Biochemist: The target is the NIF system FeS cluster assembly NifU N-terminal domain-containing protein from Alphaproteobacteria.

Target sequence: MNANLYEDPIMNHARSGVGAGRLDAPDASVTLDNPLCGDRITLDVTLDGDRVSAVGHHVRGCALCQAAAAVMAAAAVGEDQGAAETARTALATMLEGGTAPDGPWAELAVFEPVRGHKSRHECVLLPLEALAKVTAGTSAED

Starting nanobody, numbered sequentially along the chain: QVQLVETGGGLVQPGGSLRLSCTASGFAFSYNPMTWYRQAPGKQRELVAVIRGGTNTTNYTDSVRGRFTISRDNTKNMVYLQMNSLKPEDTAVYYCNVNLPNSWGQGTQVTVSS

Backbone model:
Amino acid sequence: MNANLYEDPIMNHARSGVGAGRLDAPDASVTLDNPLCGDRITLDVTLDGDRVSAVGHHVRGCALCQAAAAVMAAAAVGEDQGAAETARTALATMLEGGTAPDGPWAELAVFEPVRGHKSRHECVLLPLEALAKVTAGTSAED
Amino acid sequence: QVQLVETGGGLVQPGGSLRLSCTASGFAFSYNPMTWYRQAPGKQRELVAVIRGGTNTTNYTDSVRGRFTISRDNTKNMVYLQMNSLKPEDTAVYYCNVNLPNSWGQGTQVTVSS
Repeated sequence: MNANLYEDPIMNHARSGVGAGRLDAPDASVTLDNPLCGDRITLDVTLDGDRVSAVGHHVRGCALCQAAAAVMAAAAVGEDQGAAETARTALATMLEGGTAPDGPWAELAVFEPVRGHKSRHECVLLPLEALAKVTAGTSAED
Repeated sequence: QVQLVETGGGLVQPGGSLRLSCTASGFAFSYNPMTWYRQAPGKQRELVAVIRGGTNTTNYTDSVRGRFTISRDNTKNMVYLQMNSLKPEDTAVYYCNVNLPNSWGQGTQVTVSS
């Protein structure tokens, strides 16, 4: 009945390990904590021109945060630096009851079941918050 | 031990077609997104296409949308790029990649010329 290990998209993403690990020579890095649930992400990116070319992350947290980090890592490759904030806003909107994202971020729809679990929204949002911050900061200091 | 080997490039006339292949090893292929990039001489490397693991959803840069198709075979750890209606501006070295910086293969040259 609950053999959802193979049919549970969230858990499959959490176990996939996409993007897991630190990059040796990132162009930018950020660490964010969620004080409400205790999750932490450290996120590294590299850029080829204006586009994200690689994503590395280290997540200490729940399966929702791990799954969100994997979906983020899979979708971010090939997106420009402005896409992260748009994706974060779209995910937040979907979690509040709006429509699911489309295009390169469409896999975020696997988190629709989290809509009714408001205490878990930030677990799902944390990786995209980190991506938006780290990509906005790539032009900060020389 | 990530290894990425691109093949299938060549010289083709405008309007022609080529199919590129990439053999991948050393990572959990089925879950990772696979990408094709290209780099023309003197130009920045640019993303051409991505195919995501799991869902197999795809995306393309605008200049190739409708002409190129990315696909994958998870049983053979291969990714493909079918290139139709080729134009001179598609001339480049094409690389496949996985979300691992500094793990590039040698690429395969595509030349579209009369």

Structural biologist: All structures and binding effects here are computed, and experiments would be needed to confirm them.

Biochemist: What does R to L at position 52, in the binder's CDR2, do?

Structural biologist: It is predicted to weaken binding. R52 rests against P104 in a target loop, whereas the leucine design has no reliable placement on the target. Arginine's reach or charged tip may matter here. We keep the starting design as the current lead.

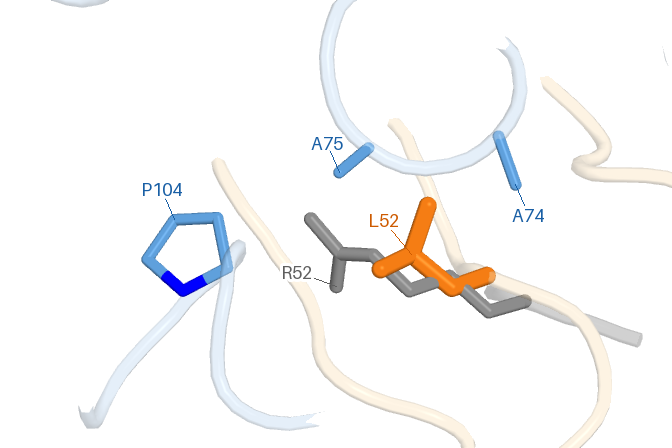
R to L at position 52 near target A74, A75 and P104, with the old side chain gray, the new one orange and target residues blue. Dashes in these pictures mark polar contacts in a single prediction; the text counts only contacts that most of the models share.

Biochemist: And T to Y at position 55, in the same loop?

Structural biologist: Predicted binding is essentially unchanged. Threonine touches the target's helical E107, and the larger tyrosine reaches A106 too. Binder N99 gains a backbone hydrogen bond with target G19 but loses contact with A54, so the changes may cancel. T55 stays.

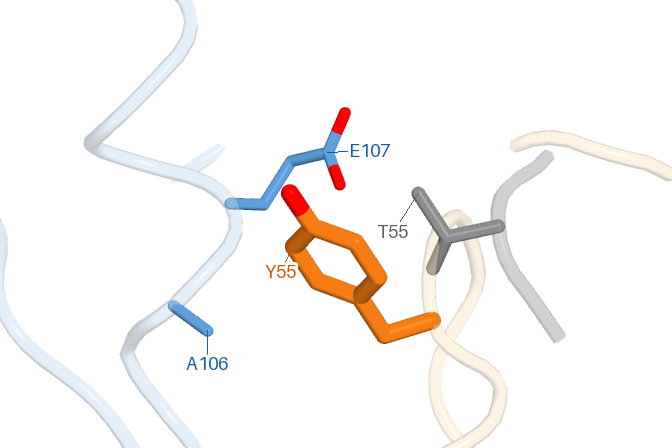
T to Y at position 55, with target A106 and E107.

Biochemist: In CDR3, how does N to L at position 99 fare?

Structural biologist: It ranks lower, so asparagine remains. N99 sits against target A54, V55 and V77 and hydrogen-bonds to the V55 backbone. With leucine, the model settles on no convincing arrangement. Its bulkier, branched end may fit poorly beside that strand.

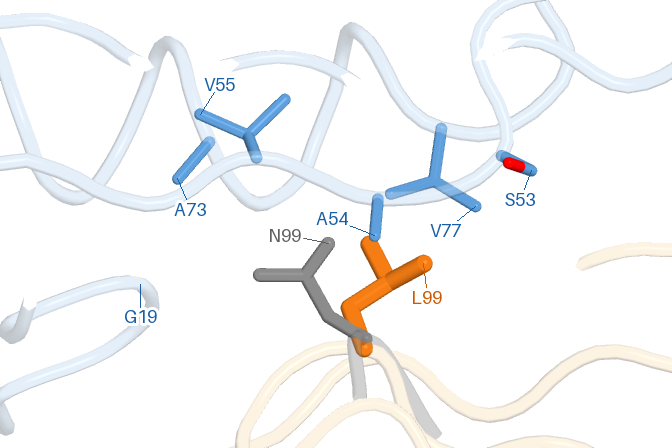
N to L at position 99, overlaid on the earlier pose, with target residues including A54, V55 and V77.

Biochemist: What about P to D at position 101, also in CDR3?

Structural biologist: That design is a poorer predicted binder and is set aside. P101 lies against target L23 and A54, while the aspartate version cannot be positioned with confidence. Trading a rigid ring for a charge beside nonpolar residues plausibly harms both loop shape and packing.

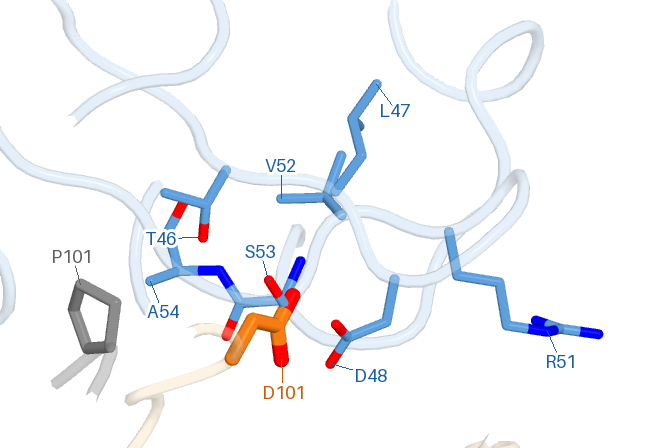
P to D at position 101, overlaid on the earlier pose, with target residues including D48, R51, S53 and A54.

Biochemist: And its neighbor, L to A at position 100?

Structural biologist: This is predicted to bind much more tightly and becomes the current lead. Neither side chain holds a steady target contact, so local contacts don't explain it. Elsewhere, binder T57 now meets target P104, and binder N102 hydrogen-bonds to target D24. Shedding bulk may let the nanobody seat better.

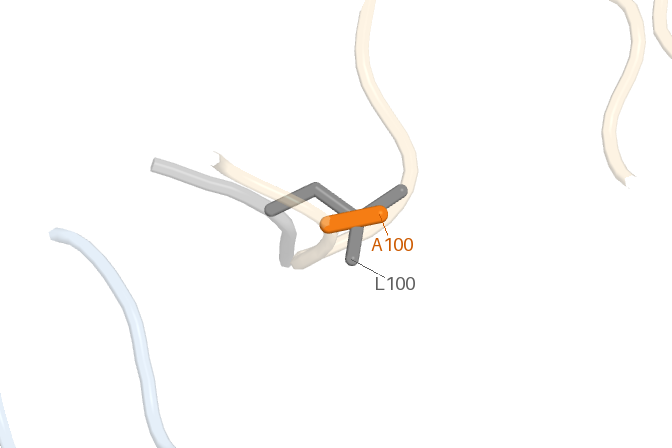
L to A at position 100, with no target residue close enough to be drawn.

Biochemist: With A100 in place, what does N to K at position 99 give?

Structural biologist: It ranks far lower, and we drop it. In the current lead, N99 touches target A54 and V55 and retains its hydrogen bond to the V55 backbone. Lysine leaves the complex without a dependable pose, perhaps because a long, charged chain is hard to accommodate against that nonpolar surface.

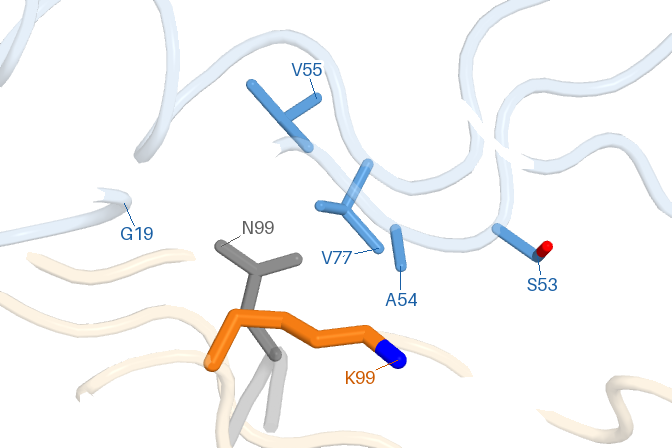
N to K at position 99, overlaid on the earlier pose, with target residues including A54, V55 and V77.

Biochemist: How about N to P at position 99?

Structural biologist: Proline is predicted to strengthen binding and is carried forward. It nestles against target A54 and V77, with a backbone-to-backbone hydrogen bond to V55. Binder A100 gains a backbone hydrogen bond with target G19, and binder P101 shifts from target L23 and A54 to G19 and A20, while binder P33 loses touch with target V77. I infer that a compact ring fits where leucine and lysine do not, and steadies the loop.

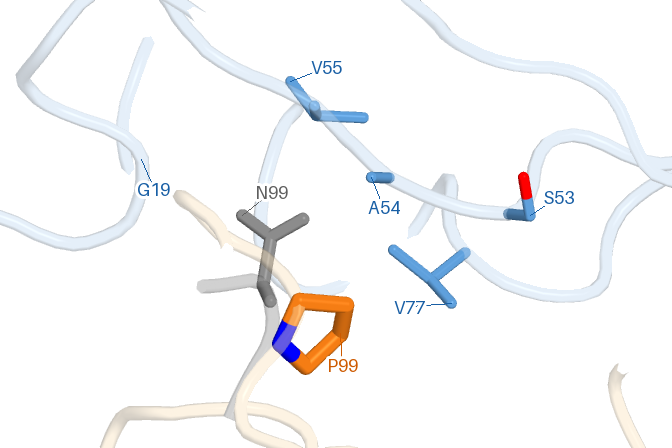
N to P at position 99, with target G19, S53, A54, V55 and V77.

Biochemist: Over in CDR1, what happens with Y to A at position 31?

Structural biologist: Predicted binding weakens sharply, so tyrosine stays. Y31 spreads across N12, H13 and S16 on a target helix, whereas alanine only grazes S16, V18 and A74. Binder P101 also loses target A20. A methyl group apparently cannot replace the ring's broad surface.

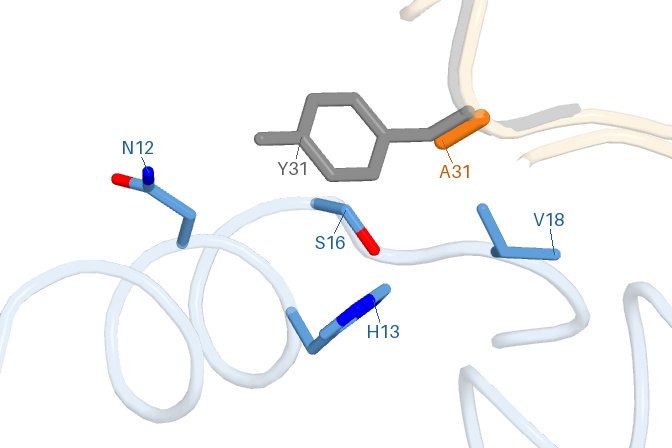
Y to A at position 31, with target N12, H13, S16 and V18.

Biochemist: What does P to L at position 101 do?

Structural biologist: It makes a much poorer predicted binder. P101 lies against the target loop at G19 and A20, and with leucine the placement becomes uncertain. Since both a charged and a hydrophobic replacement rank lower, proline's shape and backbone restraint probably matter. We retain it.

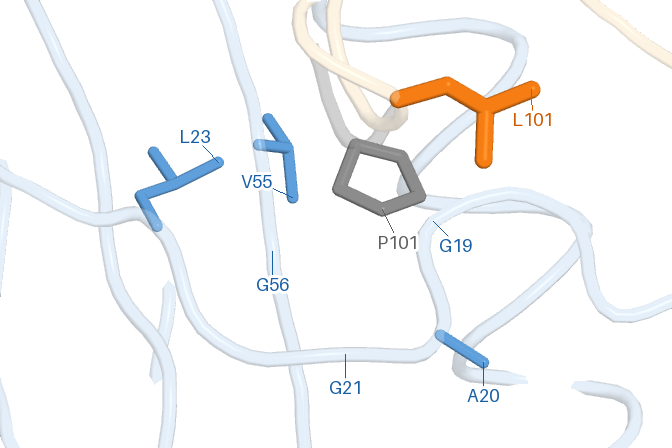
P to L at position 101, with target residues including G19, A20, L23 and V55.

Biochemist: And A to E at position 100?

Structural biologist: The design is predicted to bind far more weakly, so A100 remains. Alanine's backbone hydrogen-bonds with target G19, but the glutamate design has no trustworthy pose. Taken with the earlier leucine, this suggests that a small side chain lets the backbone approach closely, though charge could also contribute.

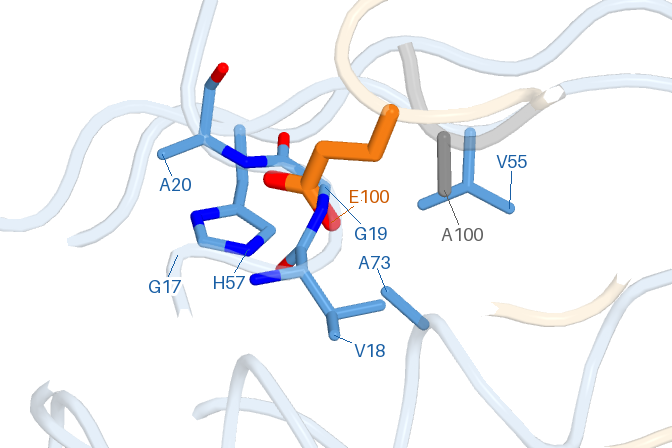
A to E at position 100, overlaid on the earlier pose, with target residues including V18, G19, A20 and V55.

Biochemist: How does P to M at position 33, in CDR1, compare?

Structural biologist: It ranks well below the current lead and is discarded. P33 sits on the target's helical A74, while methionine yields no clear binding arrangement. The longer, flexible chain may crowd that spot or loosen CDR1.

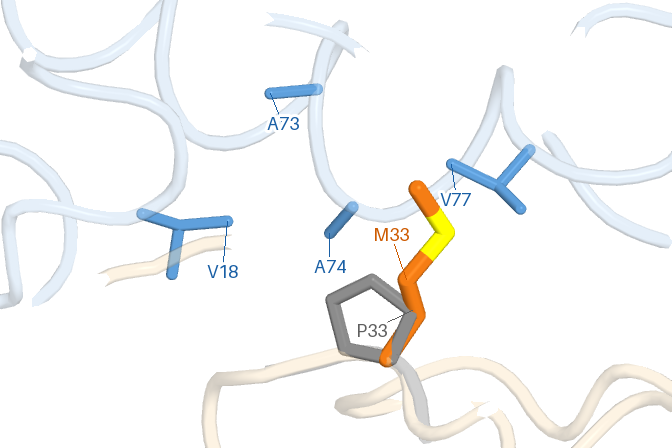
P to M at position 33, overlaid on the earlier pose, with target V18, A73, A74 and V77.

Biochemist: In CDR2, what about G to L at position 54?

Structural biologist: That is a much better predicted binder and takes over as the current lead. Glycine only brushes target E107, whereas leucine packs against it, and binder N59 picks up contact with target G78. Glutamate has a nonpolar stem beneath its charge, so leucine may fill vacant space alongside it.

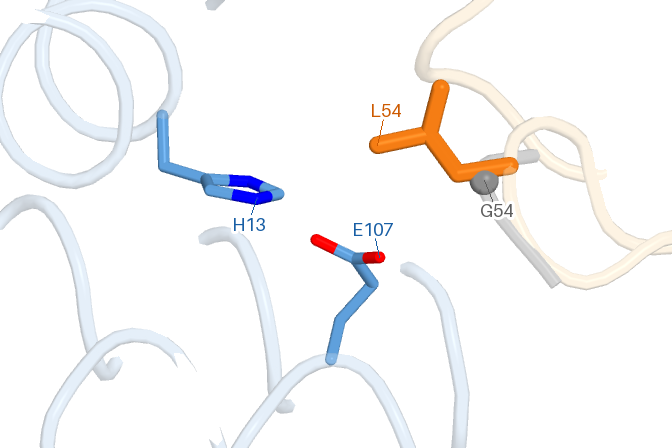
G to L at position 54, with target H13 and E107.

Biochemist: What comes of Y to L at position 31?

Structural biologist: It is predicted to weaken binding substantially. Of tyrosine's target partners, N12, H13 and S16, leucine holds only S16. New contacts from binder A100 to target V55 and binder N102 to target A54 don't compensate. As with alanine, covering less of the helix seems costly, so we keep Y31.

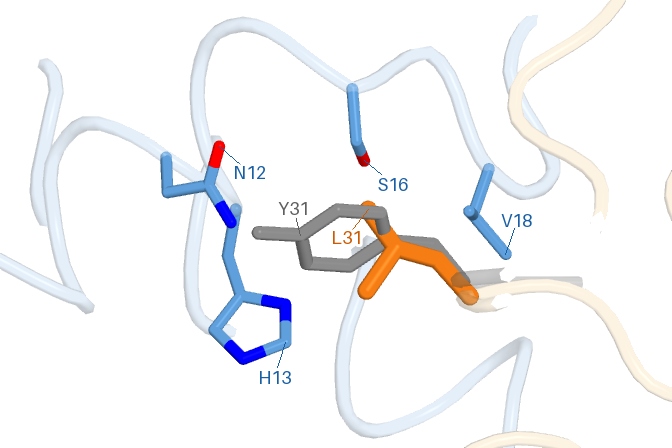
Y to L at position 31, with target N12, H13, S16 and V18.

Biochemist: And N to Y at position 102, in CDR3?

Structural biologist: This one ranks much lower and isn't kept. Asparagine skims target L23 and A54, and tyrosine presses against both. However, the backbone hydrogen bonds from binder P99 to target V55 and binder A100 to target G19 disappear. A100 now simply rests against G19, and binder P101 loses it. The ring probably pushes CDR3 out of position.

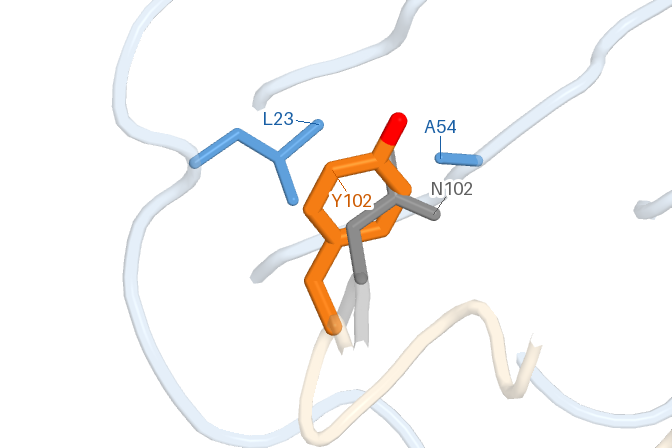
N to Y at position 102, with target L23 and A54.

Biochemist: What about N to W at position 102?

Structural biologist: It is predicted to bind more weakly than the current lead, so N102 stays. Tryptophan also makes fuller contact with target L23 and A54, and binder N59 gains a hydrogen bond to target E79. Yet the same backbone bonds vanish, along with binder P101's contact with target G19. Both aromatics seem to gain local packing at the expense of the loop's fit.

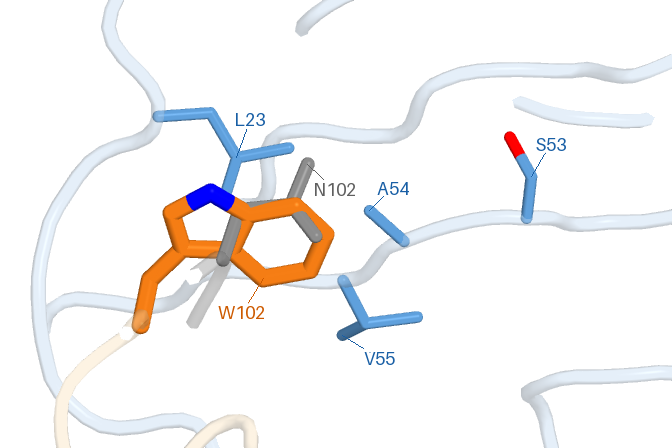
N to W at position 102, with target L23, S53, A54 and V55.

Biochemist: How does T to V at position 57, in CDR2, fare?

Structural biologist: Valine ranks lower, and threonine stays. Both sit against target G103 and P104, so the contacts don't explain the difference. Their shapes are similar, and threonine's hydroxyl may simply suit the surroundings better.

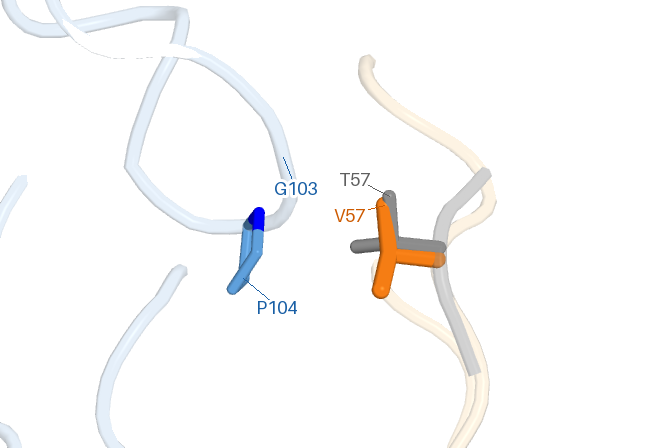
T to V at position 57, with target G103 and P104.

Biochemist: Which design comes out best overall?

Structural biologist: The one combining L to A at position 100, N to P at position 99 and G to L at position 54. It is predicted to bind much more tightly than the starting nanobody, with a confidently modelled interface.

Its sequence is: QVQLVETGGGLVQPGGSLRLSCTASGFAFSYNPMTWYRQAPGKQRELVAVIRGLTNTTNYTDSVRGRFTISRDNTKNMVYLQMNSLKPEDTAVYYCNVPAPNSWGQGTQVTVSS

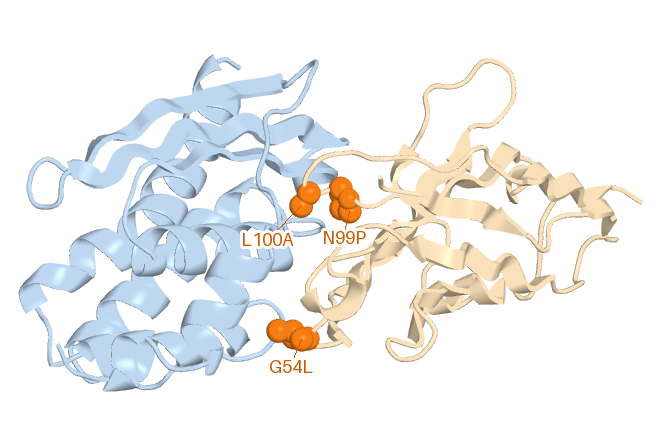
The whole final complex, with the target pale blue, the binder pale orange and side chains that differ from the start as orange spheres.

Biochemist: So what does this target want from a binder?

Structural biologist: The predictions favor a compact, restrained CDR3, with proline at 99, alanine at 100 and proline at 101. This stretch forms backbone hydrogen bonds with target V55 and G19 and packs against A20, A54 and V77. In CDR1, they favor tyrosine's broad ring at 31 over target N12, H13 and S16, and a compact proline at 33 against A74.

In CDR2, they favor leucine at 54 against target E107, threonine at 57 beside G103 and P104, and arginine at 52. In the final model, that arginine forms a salt bridge with target E79 and hydrogen bonds to the backbone of A75 and V77. Binder position 55 tolerates threonine or tyrosine. The framework contributes too, with binder Y37 hydrogen-bonding to the target S53 backbone and binder L47 meeting target D48, although binder R65 lies near the like-charged target R51.

The predictions argue against bulky or charged side chains at binder positions 99 to 101, smaller ones at 31, methionine at 33, leucine at 52 and valine at 57. They also disfavor aromatics at 102, where extra packing comes with the loss of CDR3's backbone hydrogen bonds.